Engineer: The target is a DUF6017 domain-containing protein from Eubacteriales.

Target sequence: MEAYRQVIKENIEYDILSVKLKSDISMLDEIVDLLTETVCTGKSSLVIAGDTYPAAVVKSKLLKLNSEHIEYVIDCMHANTTDIRNIKKYLLAALFNAPSTIDSYYTSKVNHDMYGGNYE

Starting minibinder sequence: SIDEKLVKEFLKAVKEKDLRKAKMVALKILQKQGFVREILRFLKKRKPYNPILYRRLIRFVIFYYIRQKRQ

Backbone model:
Amino acid sequence: MEAYRQVIKENIEYDILSVKLKSDISMLDEIVDLLTETVCTGKSSLVIAGDTYPAAVVKSKLLKLNSEHIEYVIDCMHANTTDIRNIKKYLLAALFNAPSTIDSYYTSKVNHDMYGGNYE
Amino acid sequence: SIDEKLVKEFLKAVKEKDLRKAKMVALKILQKQGFVREILRFLKKRKPYNPILYRRLIRFVIFYYIRQKRQ
Repeated sequence: MEAYRQVIKENIEYDILSVKLKSDISMLDEIVDLLTETVCTGKSSLVIAGDTYPAAVVKSKLLKLNSEHIEYVIDCMHANTTDIRNIKKYLLAALFNAPSTIDSYYTSKVNHDMYGGNYE
Repeated sequence: SIDEKLVKEFLKAVKEKDLRKAKMVALKILQKQGFVREILRFLKKRKPYNPILYRRLIRFVIFYYIRQKRQ
């Protein structure tokens, strides 16, 4: 369990994120805990956003998350104004899907917030 | 300008392709001086030479900017 926690912290560059995201450190630590416990599951399958996946697939995807994915998910959580009744399930779904949604989010934010005409 | 040592450290880290050091020095510059637009302009000009490295650095700076605007 502790070995996976250190791998996850290295993959997401926790040492940099903890300084950069100081005001969100409790959410960062909750994400690290959630990722660690999910990767260390003894279950053969996991339910994510209503769909069932082999635990090996979920573990593989979560171990590939990087610092950009974590920042993206935290930013999404701040933009969410709805009442979240099961925060852990919501976070896990967001983390699991982050690699497939981050590029569109980033492009939209760059074009809107920077207004400098960034076409990428 | 005010902290030329940090700017020199940033440029050196980028030249050496040391992404983690470049991120940490960029963070110091952003926290102390701002310079969001100046750093982005520099990085965007260099992106064609190493698209993966500079894309990651550009995103690092953009997420810092987004957070600063949020309150």

All structures and binding effects here are computed predictions, not measurements.

In the first step, does the binder gain or lose affinity with p.Arg59Phe?

Analyst: Neither; predicted affinity is about the same, so the starting design remains our reference. Arg59, in binder helix 4, lies against target Glu68 and Tyr106 and forms salt bridges with Glu68 and Asp103. Phenylalanine keeps the packing but cannot make the bridges. Binder Lys23 now pairs with target Glu68, which may compensate.

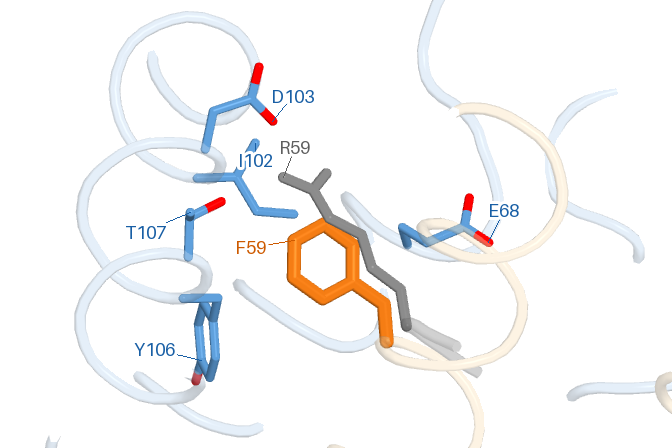
The p.Arg59Phe mutation near target Glu68, Asp103 and Tyr106, with the old side chain gray, the new one orange and target residues blue. Here and below, any dashes link polar atoms that lie close in one sampled model; a bond that most other predictions lack is treated as absent in the text.

Engineer: In what direction, if any, would p.Arg37Asn/p.Ile62Tyr/p.Phe63Met move binding?

Analyst: Upward in the prediction, and this becomes the reference. In helix 4, Ile62 touches target Tyr106, Val110 and Met114. Tyrosine gives up Met114 but adds hydrogen bonds to target Asp113 and the Lys109 backbone. Next door, methionine keeps the contact of Phe63 with target Glu71 and trades Tyr72 for Glu68 and Tyr106. Binder position 37, in helix 3, has no lasting contact either way. The hydrogen bonds are a plausible cause, but the three mutations share the credit.

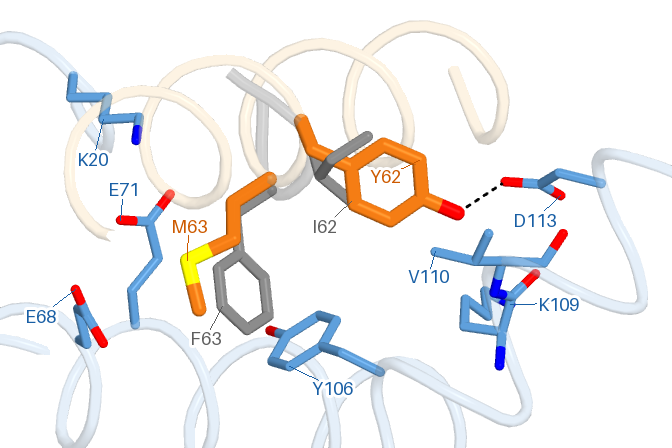
The p.Ile62Tyr/p.Phe63Met mutations with target Glu68, Glu71, Tyr106, Lys109, Val110 and Asp113.

Engineer: If p.Gln68Glu were made, would binding suffer?

Analyst: No, it is predicted to hold steady, and the reference stays. Neither side chain at this helix 4 position engages the target consistently, which probably explains why the added charge matters little.

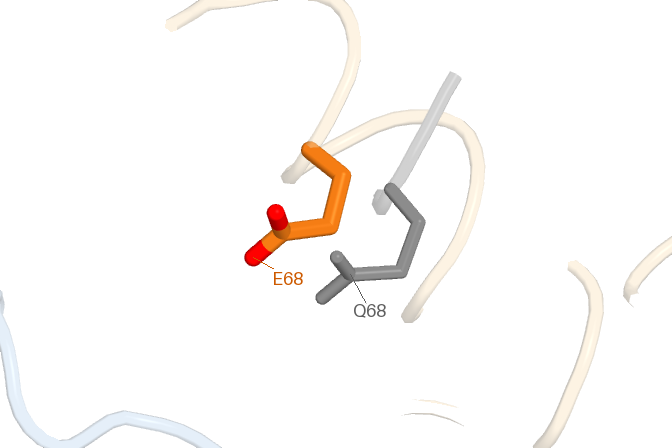
The p.Gln68Glu mutation, with no target residue near enough to draw.

Engineer: Would p.Arg55Gln/p.Arg56Leu/p.Arg70Lys be expected to raise or lower binding?

Analyst: Lower it, by a large predicted margin. All three sit in helix 4. Position 55 exchanges a salt bridge with target Glu68 for a hydrogen bond to Tyr115, and position 56 loses a glancing contact. Binder Arg70 holds target Asp75 and Tyr105, whereas lysine holds neither, despite its matching charge. Arginine's longer reach and extra hydrogen-bond donors may matter here, though no single mutation is isolated.

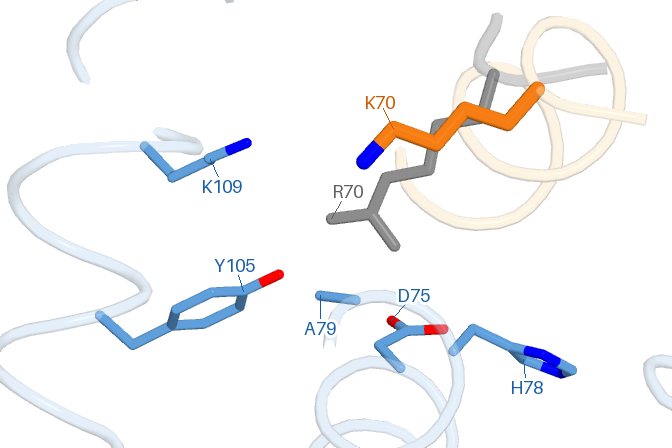
The p.Arg70Lys mutation with target Asp75, His78 and Tyr105.

Engineer: Suppose the reference acquires p.Phe60Trp/p.Ile66Arg/p.Arg67Met. Which way would binding move?

Analyst: Downward, according to the prediction. Along helix 4, Trp60 keeps the hold of Phe60 on target Lys20 but loses Ile16. Position 66 leaves target Tyr106 and bonds with Asp75 and Tyr105, bringing its new positive charge near Lys109. Binder Met67 rests against target Lys20 and Leu21, without arginine's bridges to Glu71 and Asp75. Lost contacts and repulsion may together outweigh the new bonds.

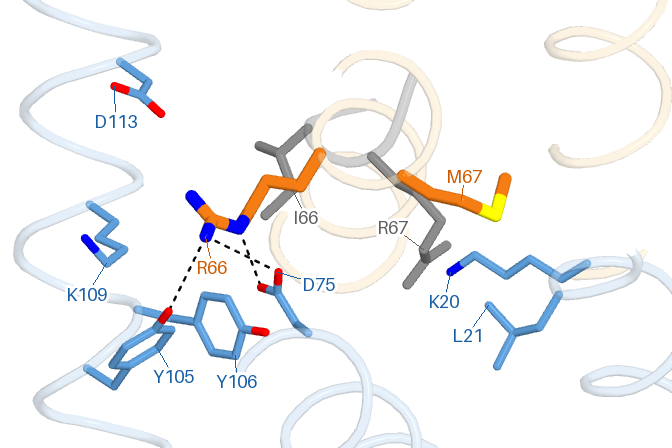
The p.Ile66Arg/p.Arg67Met mutations with target Lys20, Leu21, Asp75, Tyr105 and Lys109.

Engineer: Does the p.Lys44Asn variant gain or lose affinity?

Analyst: Neither; computed affinity is conserved, and the reference is unchanged. Lys44, in binder helix 3, only grazes target Met114, and asparagine makes no stable contact, so there seems little to lose.

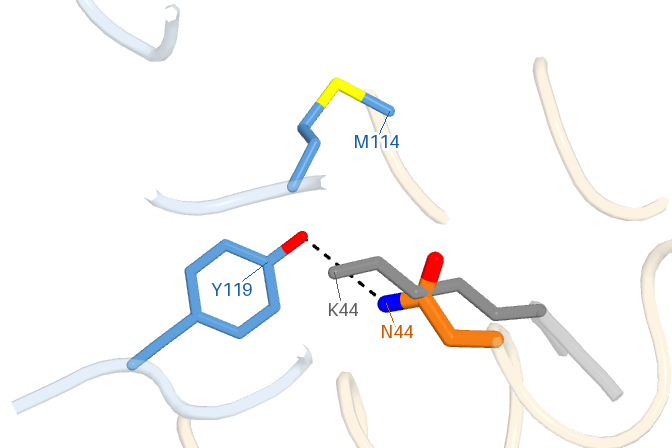
The p.Lys44Asn mutation with target Met114 and Tyr119.

Engineer: Which way, if any, would p.Arg59Gln/p.Arg67Pro/p.Arg70Met move binding?

Analyst: Sharply downward in the prediction. These helix 4 arginines form bridges to target Glu68, Asp103, Glu71 and Asp75. The variant cannot be placed reliably, so its contacts are unknown. Removing so much positive charge from an acidic surface is one likely cost, and proline may also distort the helix.

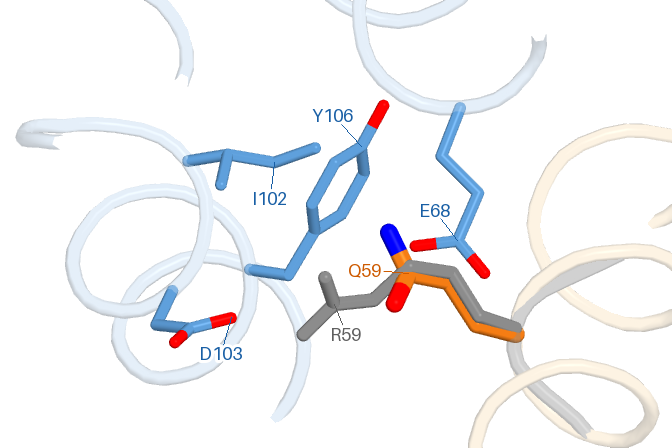
The p.Arg59Gln mutation, with the variant overlaid on the reference pose, near target Glu68, Asp103 and Tyr106.

Engineer: Would binding suffer with p.Arg59Asp/p.Tyr62Lys/p.Arg67His?

Analyst: Yes, predicted binding suffers badly, and no dependable arrangement emerges. Judging from the old contacts, binder Asp59 would face the like charges of target Glu68 and Asp103. Binder Lys62 would lack the ring that lies on target Tyr106 and Val110, and mostly neutral His67 would be a poor substitute in arginine's salt bridges. Any of these could contribute.

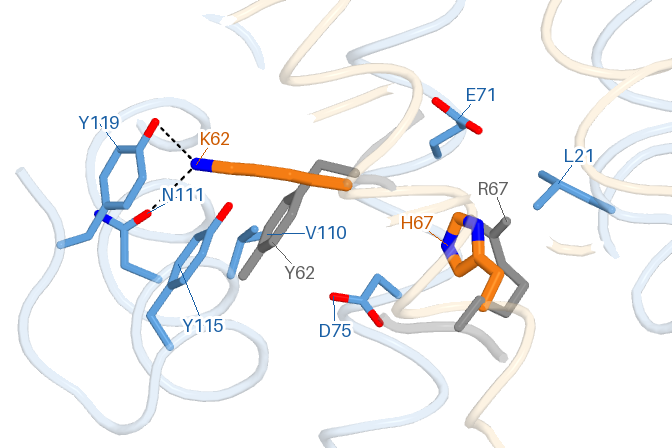
The p.Tyr62Lys/p.Arg67His mutations with target Leu21, Glu71, Asp75 and Val110.

Engineer: Relative to the reference, would p.Met24Phe/p.Leu27Met/p.Met63Glu raise or lower binding?

Analyst: It is expected to lower it greatly. In binder helix 2, Met24 covers target Ile16, while Leu27 meets target Val19 and Lys20. Binder Met63 sits among target Glu68, Glu71 and Tyr106. With the variant's position uncertain, I can only infer that glutamate is repelled by those acids, or that the reshaped helix 2 side chains fit poorly.

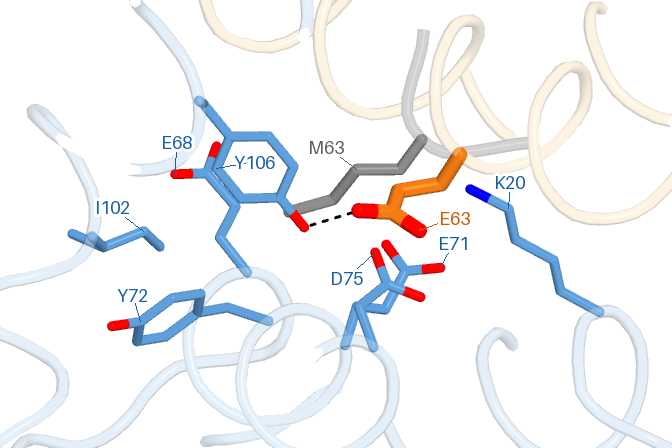
The p.Met63Glu mutation with target Glu68, Glu71, Asp75 and Tyr106.

Engineer: If the reference acquires p.Tyr62Trp, where does binding go?

Analyst: Downward, in the modelled complex. Tryptophan still lies against target Tyr106 and Val110 and adds Met114, but the hydrogen bonds to Asp113 and the Lys109 backbone disappear. Its contacts resemble those of the original isoleucine, suggesting that tyrosine offers polar bonding that bulk alone does not replace.

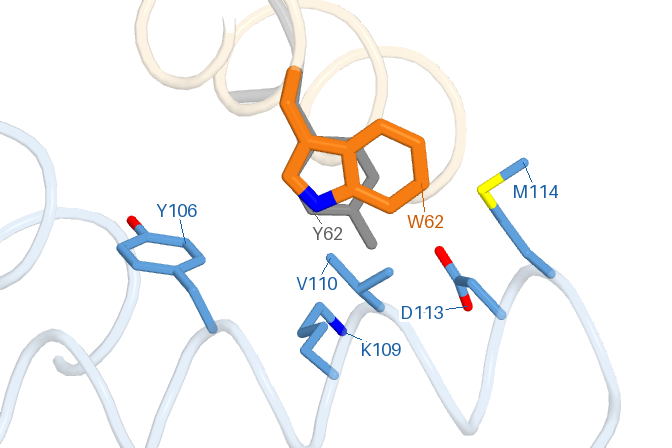
The p.Tyr62Trp mutation with target Tyr106, Lys109, Val110, Asp113 and Met114.

Engineer: Is affinity gained or lost with p.Arg59Met?

Analyst: Neither; predicted affinity is about level, so the reference keeps Arg59. Methionine gives up the bridges to target Glu68 and Asp103 but nestles against Glu68, Ile102, Tyr105 and Tyr106. Binder Arg55 picks up target Asp103. As with phenylalanine here, packing and another basic residue seem able to cover for the missing charge.

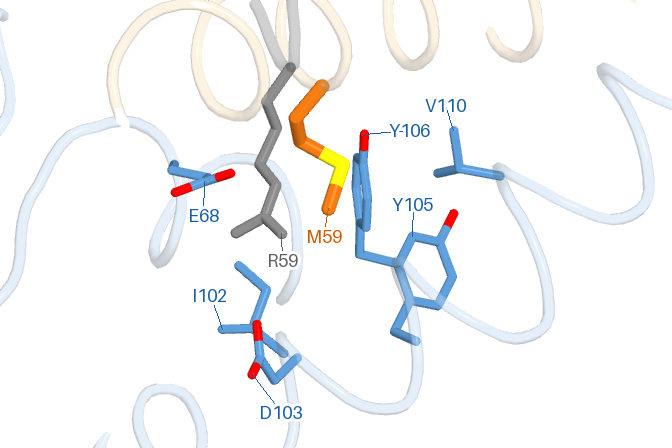
The p.Arg59Met mutation with target Glu68, Ile102, Asp103, Tyr105 and Tyr106.

Engineer: In what direction, if any, would p.Arg67Glu move binding?

Analyst: Upward, as computed, making this the new reference. Arg67 pairs with target Glu71 and Asp75 but sits close to the positive Lys20. Glutamate forms a salt bridge with that lysine and keeps touching target Leu21, although it now has a like charge nearby in Glu71. Binder Arg70 also gains a bridge to target Asp24 and packing against His78. Together these changes apparently outweigh what is lost.

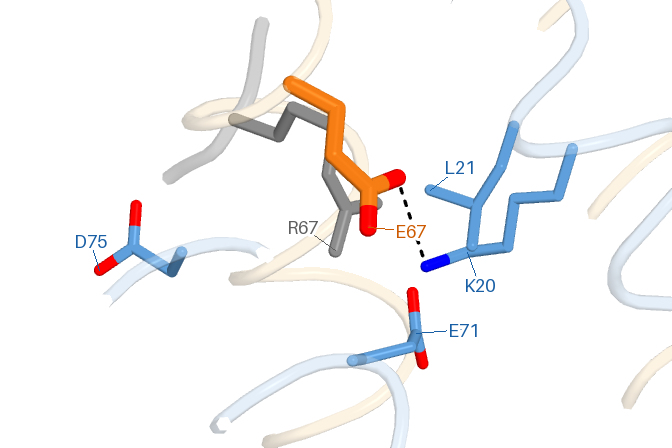
The p.Arg67Glu mutation with target Lys20, Leu21, Glu71 and Asp75.

Engineer: If p.Leu53Phe were made, would binding suffer?

Analyst: No, predicted binding actually improves, and the mutation joins the reference. Neither residue at this helix 4 position has a persistent target contact, so the contacts do not explain the gain. An effect on the binder's own packing is only a guess.

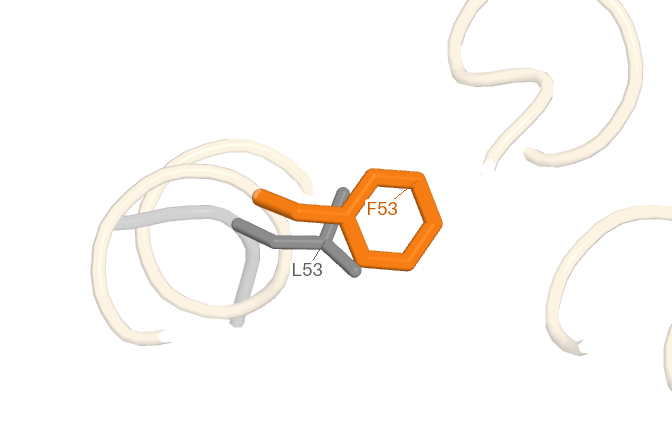
The p.Leu53Phe mutation, with no target residue within drawing range.

Engineer: Would p.Tyr64Trp be expected to raise or lower binding?

Analyst: Lower it, and the predicted drop is large. Both rings at this helix 4 position lean on target Lys20, so the contacts leave the loss unexplained. The larger ring may be hard to accommodate.

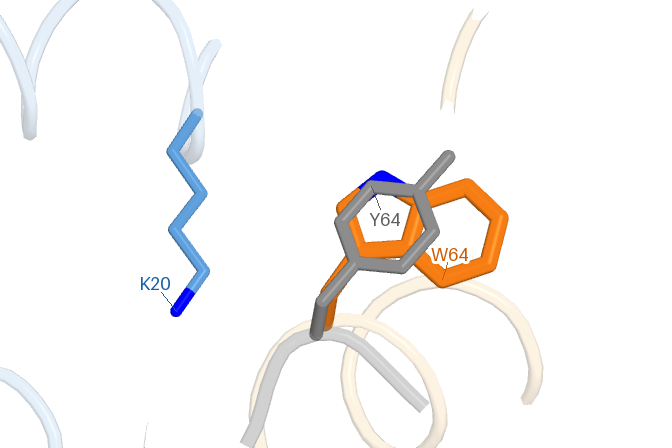
The p.Tyr64Trp mutation beside target Lys20.

Engineer: Suppose the reference takes on p.Lys45Glu. Which direction would binding move?

Analyst: Probably nowhere; the prediction stays flat and the reference stands. This helix 3 position makes no regular target contact with either charge, which fits its tolerance of the reversal.

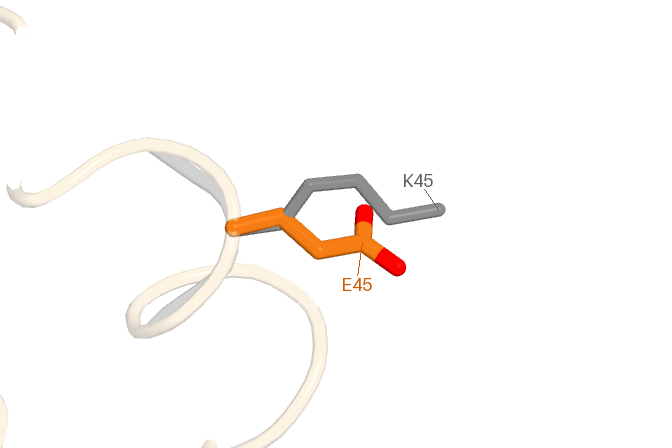
The p.Lys45Glu mutation, with no target residue close enough to show.

Engineer: Does p.Lys44Asn/p.Asn50Asp/p.Tyr64Trp gain or lose affinity?

Analyst: It loses a great deal of predicted affinity, and its placement is unreliable. In the reference, binder Lys44 brushes target Met114 and Tyr119, binder Asn50 sits in a loop without steady contact, and binder Tyr64 rests on target Lys20. The tryptophan is the main suspect, since it is very costly alone and p.Lys44Asn is neutral in an earlier reference. The separate effect of p.Asn50Asp is unknown.

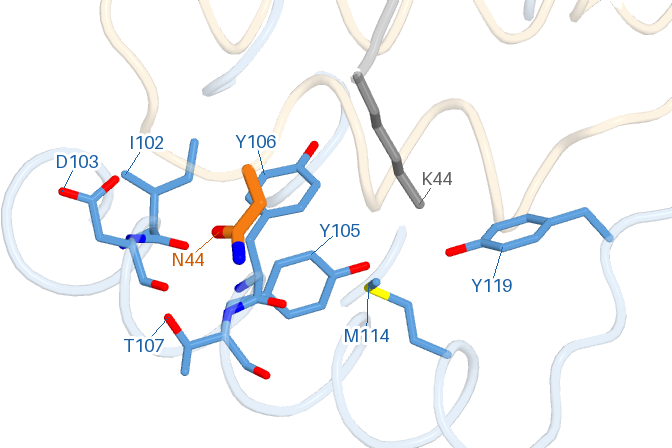
The p.Lys44Asn mutation, with the variant overlaid on the reference pose, and target Tyr106, Met114 and Tyr119.

Engineer: Which design is best overall?

Analyst: The one carrying p.Arg37Asn/p.Leu53Phe/p.Ile62Tyr/p.Phe63Met/p.Arg67Glu. It is predicted to bind far better than the start, with a confidently modelled interface.

Final sequence: SIDEKLVKEFLKAVKEKDLRKAKMVALKILQKQGFVNEILRFLKKRKPYNPIFYRRLIRFVYMYYIEQKRQ

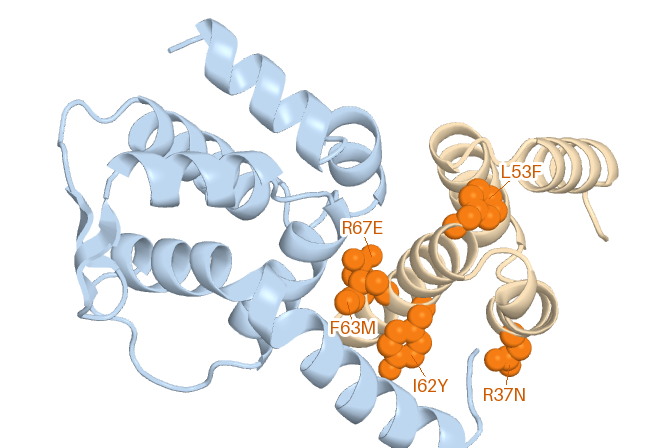
The whole final complex, with the target pale blue, the binder pale orange and side chains that differ from the start as orange spheres.

Engineer: What does this target want from a binder?

Analyst: The predictions favor an interface carried by helix 4. At binder position 62 they favor tyrosine, which lies on target Tyr106 and Val110 while hydrogen-bonding to Asp113. At 67 they prefer glutamate to arginine, paired with target Lys20, which binder Phe60 and Tyr64 also contact. Binder Met63 fits against target Glu71, Asp75 and Tyr106, and Phe53 helps for unclear reasons. From helix 2, nonpolar Met24 and Leu27 cover target Ile16 and Val19.

The target's acids are met by basic binder residues: Arg20 and Lys23 pair with target Asp15 and Glu13, Arg55 and Arg59 with target Glu68, and Arg70 with target Asp24 and Asp75. Position 59 also accepts phenylalanine or methionine, and the single mutations at binder positions 44, 45 and 68 matter little.

The predictions disfavor tryptophan at 62 and especially at 64. On the evidence of combined mutations only, they also argue against removing several helix 4 arginines at once, putting proline in that helix, or placing acids at 59 or 63.